# Mutating a nanobody against RNA polymerase sigma-E

The surface this nanobody covered on the sigma-E factor of Gammaproteobacteria was mostly helical, with some adjoining loops. It offered leucines and other nonpolar side chains, mixed with acidic and polar ones.

Target sequence: MNTAVHPDPQCSLIEDLKRGDSSAYKKAVREYSPGMLAVARFYLDYSSAEEIVQDCWVTVIDAIHKFEGRSGLKTWLHRIVANRCKNKLRSSKREVAIDFSESLEPELANRFNAKGRWDLPPSLKFHESADTLMENEALSDCLDKHLSALPETQRSALMLYEAHQHKSEDVCNILDVSASNLRVLLHRARQKIFLMVEAFQETGEC

Starting nanobody: DVQLQASGGGSVQAGGSLRLSCVASQNLAFSYIVGWYRQVPGSQRERVALILLGLTDYAGSVEGRFTISRDNAKNSIYLQMNNLKPEDSAVYYCRAAGRRSYWGQGTQVTVSS

The predicted pose of the binder on its target:
Amino acid sequence: MNTAVHPDPQCSLIEDLKRGDSSAYKKAVREYSPGMLAVARFYLDYSSAEEIVQDCWVTVIDAIHKFEGRSGLKTWLHRIVANRCKNKLRSSKREVAIDFSESLEPELANRFNAKGRWDLPPSLKFHESADTLMENEALSDCLDKHLSALPETQRSALMLYEAHQHKSEDVCNILDVSASNLRVLLHRARQKIFLMVEAFQETGEC
Amino acid sequence: DVQLQASGGGSVQAGGSLRLSCVASQNLAFSYIVGWYRQVPGSQRERVALILLGLTDYAGSVEGRFTISRDNAKNSIYLQMNNLKPEDSAVYYCRAAGRRSYWGQGTQVTVSS
Repeated sequence: MNTAVHPDPQCSLIEDLKRGDSSAYKKAVREYSPGMLAVARFYLDYSSAEEIVQDCWVTVIDAIHKFEGRSGLKTWLHRIVANRCKNKLRSSKREVAIDFSESLEPELANRFNAKGRWDLPPSLKFHESADTLMENEALSDCLDKHLSALPETQRSALMLYEAHQHKSEDVCNILDVSASNLRVLLHRARQKIFLMVEAFQETGEC
Repeated sequence: DVQLQASGGGSVQAGGSLRLSCVASQNLAFSYIVGWYRQVPGSQRERVALILLGLTDYAGSVEGRFTISRDNAKNSIYLQMNNLKPEDSAVYYCRAAGRRSYWGQGTQVTVSS
């Protein structure tokens, strides 16, 4: 492990999990289940995804003893979830459908670089003299709403890459997609979210 | 609840640099917005820099001089502040926001002429 001189708080959690500490287990479930659900939702409908995440936590009780720390705990958990989702799809003879033919909106094409990041970002000047705490919470609520409205494959890719900040290689591995397919998913998700941000800044309406 | 611990403030001469750090007690994955704000006594807290799902934005007064970054492996948010001016003197607060908003306790930055 290439961590700093001071003990990593995650290492303490891992040791407590290996000892079967129920408080550590509850903390891990609370902290990591949302990301695990984001992975499962790439593959499965909501109810199946929830069931798989619950089943993964039962498996983790025993599997944690074999966790060697070569990757972070988050990445390890997400791979477990992905593998179980793939097994469920294989047994039901289903595949993930991703429509890569969707085109970008022309008026936004020049606002993103080749990696799908924002080149010409919107101004986030939410009336800087106003109550920024209240204004930012309204934006956060609006983001949560629009993130929930994204197509599941686009939302899962965006959440793993931007929110959970997996390296692109890891996202490709977890979601079993090529680098080019990941870029398409991220571009489409970013377009929809950033259009919402600009509209929200102009009107205050979500 | 998430706790944010800000540090790295201090005194510096104009033109100098400082790097602020903010460490979270928990994973920041569902904090859609992370950022730095500052407040001078008697004034409203103002936005300095933020990251919104990969989109970065800066107040006009700091653009080109400040850089916000995020390192999820360390549950940390950073603000690199270059070419500091006396006007940048303030208490700087980090923030992480998702369905709930969390603030750090602040770290004092003082820039002398």

All structures and outcomes here came from computation, and no affinity was measured. Numbering runs sequentially along each chain and follows no antibody scheme. Mutations were always on the binder. Each trial was built on and compared with the best design so far, called the reference, which changed only when a variant beat it.

## Trial 1: F30M

The way I read the prediction, F30M was a gain for binding, and it became the reference. In CDR1, methionine lay against target P34 and M159, just as phenylalanine had. Elsewhere, binder I33 reached target S140 and binder L52 and L55 reached target L124, while binder R47 lost its hydrogen bond to the L124 backbone. A flexible chain may have let the neighbouring residues settle better than a rigid ring did.

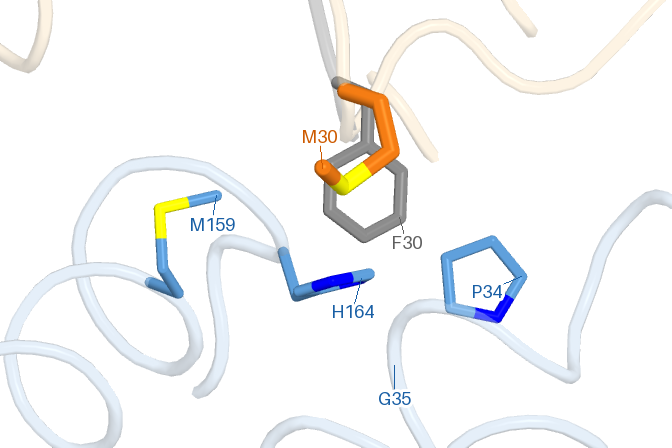
F30M near target P34, M159 and H164, with the old side chain gray, the new one orange and target residues blue. Only one of the repeated predictions is pictured each time, with dashes for its possible hydrogen bonds; the text follows the consensus of the predictions, so the two can differ.

## Trial 2: S101T

For variant S101T, predicted affinity matched the reference, so serine stayed. This CDR3 serine had hydrogen-bonded to target E137, which threonine only grazed, while binder Y37 picked up target L133. Either the bond was worth little or the new contact offset it.

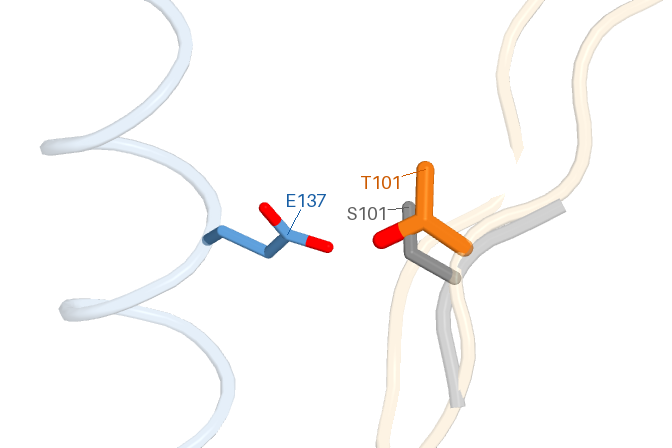
S101T beside target E137.

## Trial 3: L52F and G98A

As far as predicted binding went, L52F with G98A was detrimental. In CDR2, L52 had nestled among target L124, L143, F194 and V197, and in CDR3 the G98 backbone had hydrogen-bonded to target S140. The variant could not be placed reliably. A ring might have crowded that nonpolar patch, but the two mutations could not be judged separately.

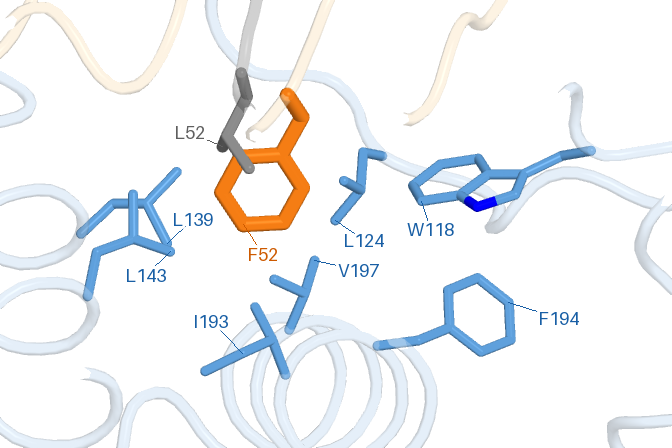
L52F among target L124, L139, L143, F194 and V197.

## Trial 4: Y32R and I33M

With Y32R and I33M in place, modelled binding was far weaker than for the reference. Binder Y32 had rested on target L143, D144, L147 and M159 and hydrogen-bonded to D144. Its CDR1 neighbour I33 had covered target L139, S140 and L143. No trustworthy complex emerged, and either change could have disturbed this largely nonpolar contact.

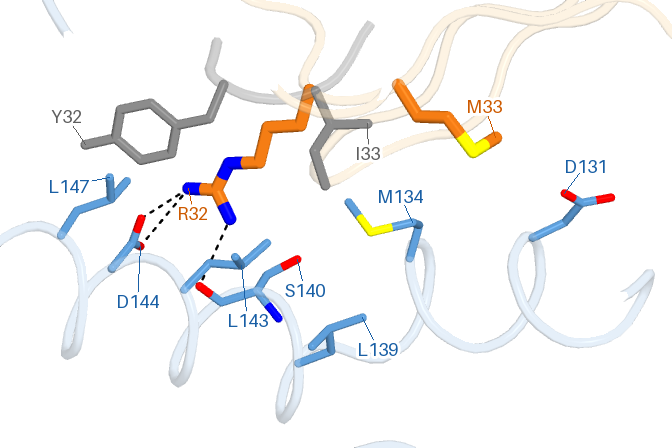
Y32R and I33M near target L139, S140, L143, D144 and L147.

## Trial 5: A29K

I read A29K as a loss for predicted binding. The small CDR1 alanine had sat against target H164, whereas lysine found no lasting partner. Nearby, binder M30, Y32 and I33 let go of target P34, M159 and S140, respectively. The long, charged chain seems to have unsettled the loop.

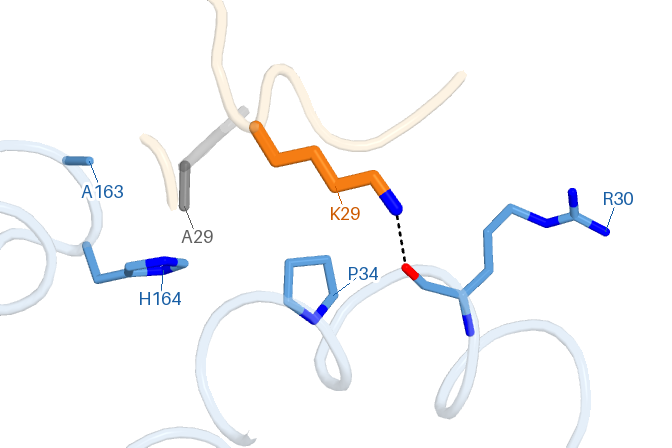
A29K near target R30, P34 and H164.

## Trial 6: L53K and G98Y

For the variant carrying L53K and G98Y, predicted affinity fell far below the reference. L53 in CDR2 had leaned on target L147 and E162, and binder G98 had made its backbone bond to target S140. Lysine might in principle have paired with E162, yet no dependable binding geometry appeared. The added charge, the added bulk or both could have been responsible.

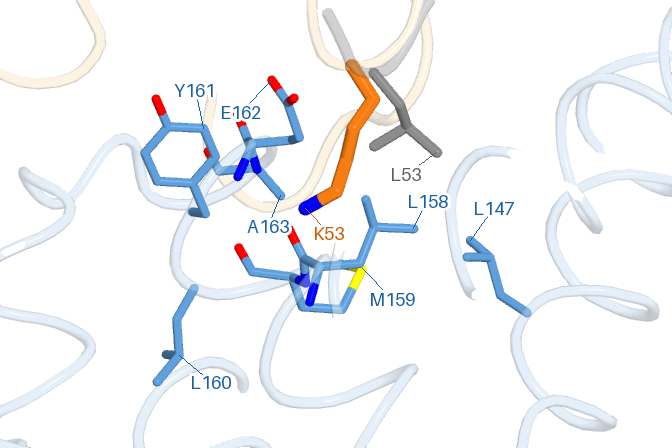
L53K near target L147 and E162, with the variant laid onto the earlier design's pose.

## Trial 7: Y32R

For predicted binding, Y32R alone was highly detrimental. The complex again became uncertain, so this mutation was enough to account for trial 4. Arginine can look attractive beside an acid such as target D144. Tyrosine, however, had both bonded to that acid and covered target L143, L147 and M159, a job for which a charged group was probably ill suited.

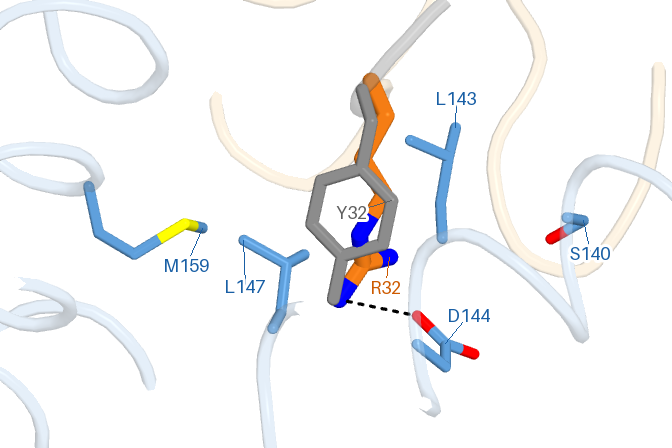
Y32R near target L143, D144, L147 and M159.

## Trial 8: Y32R and L53I

With Y32R and L53I together, binding was predicted to be weaker than for the reference. Isoleucine kept a nonpolar chain where leucine had met target L147 and E162, but the tyrosine was still missing. The drop was smaller than for Y32R alone, though without a reliable structure this was thin evidence that isoleucine helped.

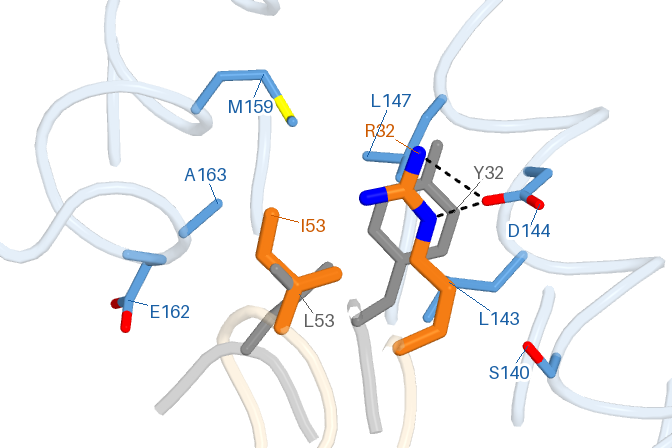
L53I and Y32R near target D144, L147, M159 and E162.

## Trial 9: N27Y and R95H

As I read it, N27Y with R95H was a large gain for predicted binding, and the pair entered the reference. In CDR1, asparagine had touched only target E31. Tyrosine spread across target E31, Y32, K74 and H164, hydrogen-bonding to H164 and, through its own backbone, to E31. In CDR3, histidine kept arginine's contact with target N136 but gave up a salt bridge to target E137.

Binder V23, S25 and I33 also gained contacts with target P9, K27 and N136, respectively. The tyrosine's wider reach was a plausible contributor, but this trial could not divide the credit.

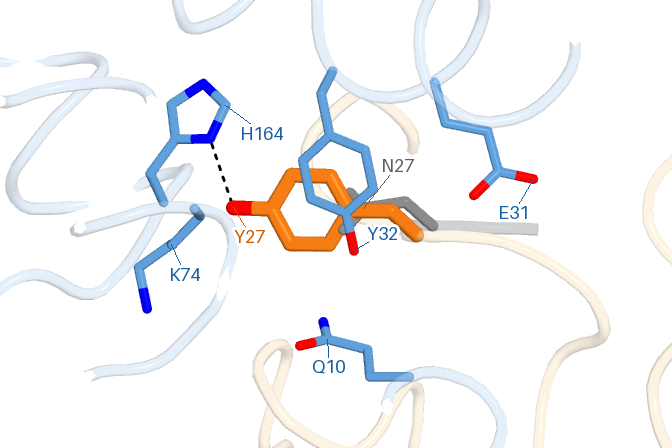
N27Y among target E31, Y32, K74 and H164.

## Trial 10: L52I

Variant L52I raised predicted affinity and became the reference. Leucine had touched target L124, L139, L143 and V197, of which isoleucine kept only L139 and V197. Binder H95 now hydrogen-bonded to target N136, and binder N75 left target P9. Isoleucine's branching near the backbone may have improved the fit, but the contacts did not clearly explain the gain.

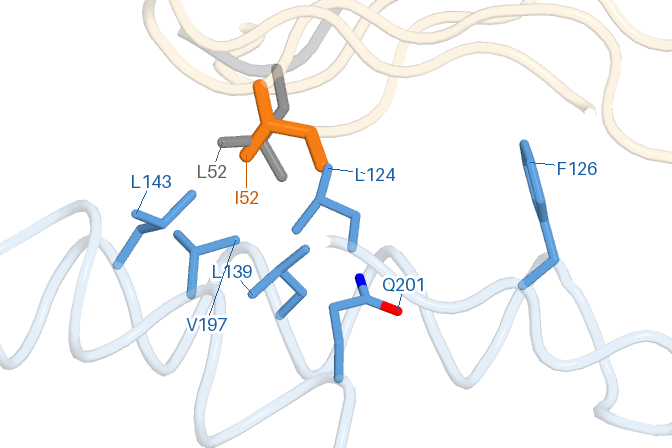
L52I among target L124, L139, L143 and V197.

## Trial 11: H95R

As far as modelled binding went, H95R was detrimental. Arginine traded histidine's hydrogen bond with target N136 for one to the target M134 backbone, and leaned on target E135. Binder I33 and A97 also left N136, and a new salt bridge between binder R99 and target D144 did not compensate. This reversal suggested that compact histidine suited the site and had contributed in trial 9.

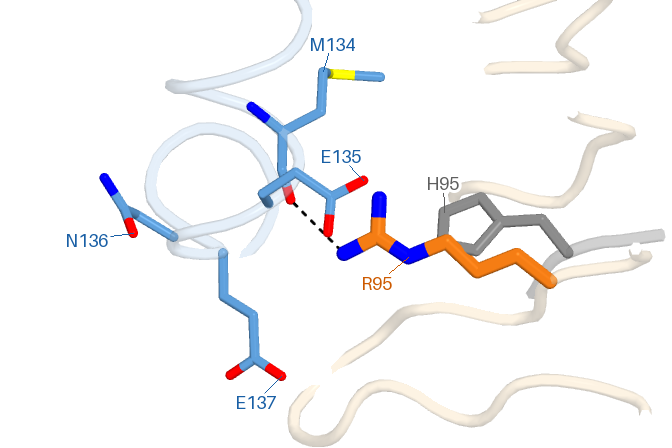
H95R beside target M134, E135, N136 and E137.

## Trial 12: T56I and H95R

With T56I and H95R in place, expected binding was much weaker than for the reference. T56 in CDR2 had no regular partner, and isoleucine merely brushed target W118. Arginine lost the bond to target N136 and only skimmed M134 through E137. The binder shifted, releasing target P9, K27 and H164 from its V23, S25 and A29. Since H95R alone had cost less, T56I appeared to add harm in this combination.

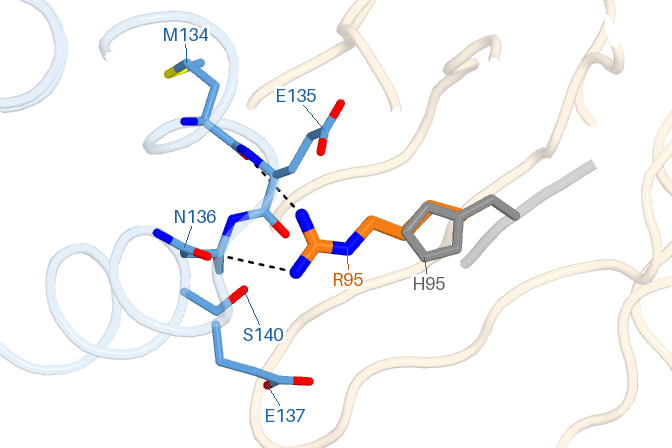
H95R near target M134, E135, N136 and E137.

## Trial 13: M30F

To my eye, M30F was a loss for predicted binding. Methionine had rested on target P34 and M159, but the restored phenylalanine held no stable contact. The binder moved, and its V23, S25 and A29 again lost their partners. As in trial 1, the flexible side chain seemed the easier one to accommodate.

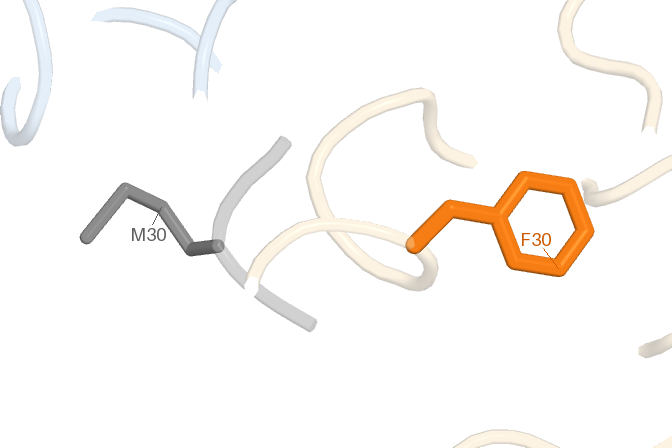
M30F, with the old binder laid onto the new pose and no target residue close enough to be drawn.

## Trial 14: Y32G

For variant Y32G, computed affinity dropped far below the reference. Glycine scarcely reached target L143, and the tyrosine's contacts with target D144, L147 and M159 vanished. The binder shifted, and even its Y27 lost the backbone bond to target E31. No charge had been introduced here, which suggested that the tyrosine itself helped hold the binder in position.

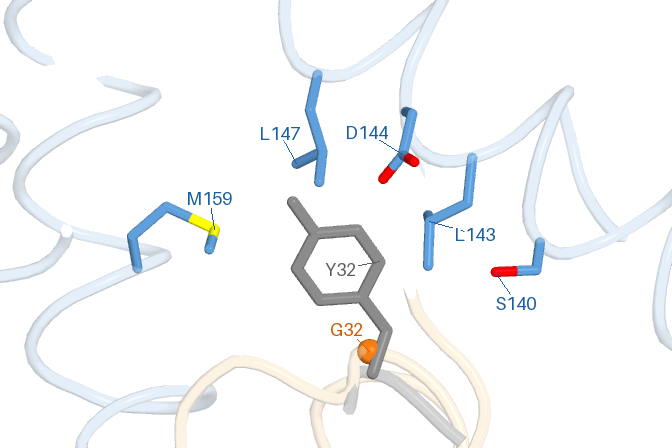
Y32G near target L143, D144, L147 and M159.

## Trial 15: L55K

In terms of predicted binding, L55K was strongly detrimental. This CDR2 leucine had bridged target L124 and F194, and lysine kept only F194. Binder framework residues R70 and N72 also lost their backbone hydrogen bonds to target Q165. Placing a charge against nonpolar side chains probably carried a penalty, since it would have had less access to water.

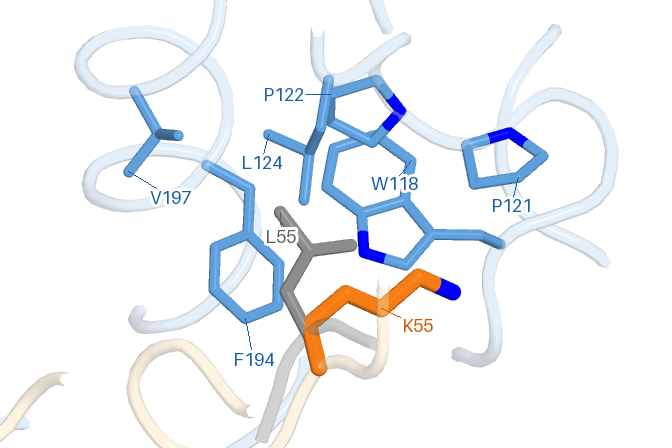
L55K near target W118, L124, F194 and V197.

## Trial 16: Y32L and L53Y

With Y32L and L53Y in place, binding was predicted to be far weaker than for the reference, and the binder's position was left in doubt. Leucine could not supply the tyrosine's hydrogen bond to target D144. A larger ring also replaced binder L53, which had fitted against target L147, E162 and A163. Either change could have caused the loss.

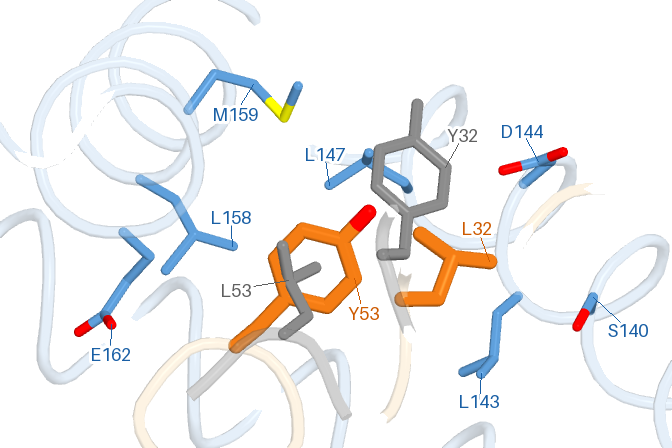
L53Y and Y32L near target L143, D144, L147 and E162.

## Trial 17: G98R

The way I see it, G98R was a non-event for predicted binding, and glycine stayed. Its backbone bond to target S140 gave way to glancing contacts with target S140, D144 and M159. Binder V23, S25 and A29 lost their partners, while binder L28, S31 and Y32 gained target E31, A163 and S140, respectively. Position 98 could apparently take a large side chain, so its bulk alone was a doubtful explanation for trials 3 and 6.

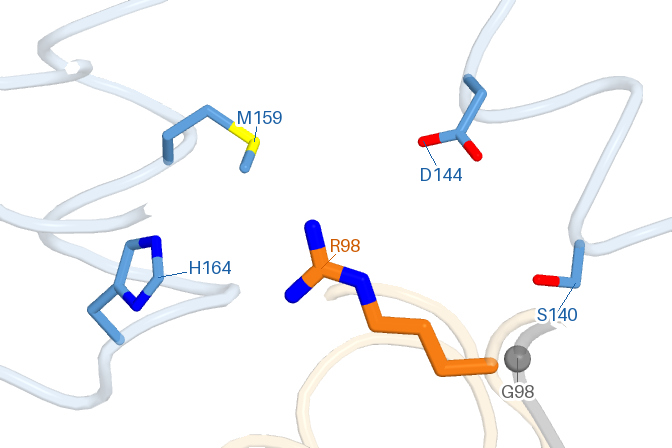
G98R near target S140, D144 and M159.

## The resulting design

The best design overall came from trial 10 and carried N27Y, F30M, L52I and R95H. Its interface was modelled with confidence, and its predicted binding was far stronger than that of the starting nanobody.

Final sequence: DVQLQASGGGSVQAGGSLRLSCVASQYLAMSYIVGWYRQVPGSQRERVALIILGLTDYAGSVEGRFTISRDNAKNSIYLQMNNLKPEDSAVYYCHAAGRRSYWGQGTQVTVSS

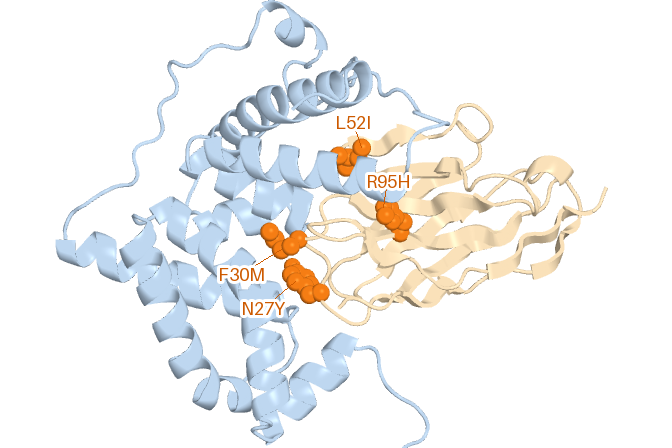
The final complex, with the target pale blue, the binder pale orange and side chains that differ from the start as orange spheres.

## What this target wants from a binder

The predictions favored tyrosine at binder position 32, with its ring on target L143, L147 and M159 and a hydrogen bond to D144. Around it they favored nonpolar chains: flexible methionine at 30 against target P34 and M159, isoleucine at 52 against L139 and V197, and leucine at 55 against L124 and F194. Binder I33 and L53 completed this surface, although neither was mutated alone.

At the more polar margins, the predictions favored histidine over arginine at 95, beside target N136. The best design also had tyrosine at 27, reaching target E31 and H164, though its separate contribution remained untested. Positions 98 and 101 each tolerated a substitution without benefit.

The predictions argued against lysine at 29 or 55, arginine or glycine at 32, and phenylalanine at 30. Despite the acidic residues on this surface, no added positive charge improved predicted binding, and the favored side chains were uncharged or only weakly basic.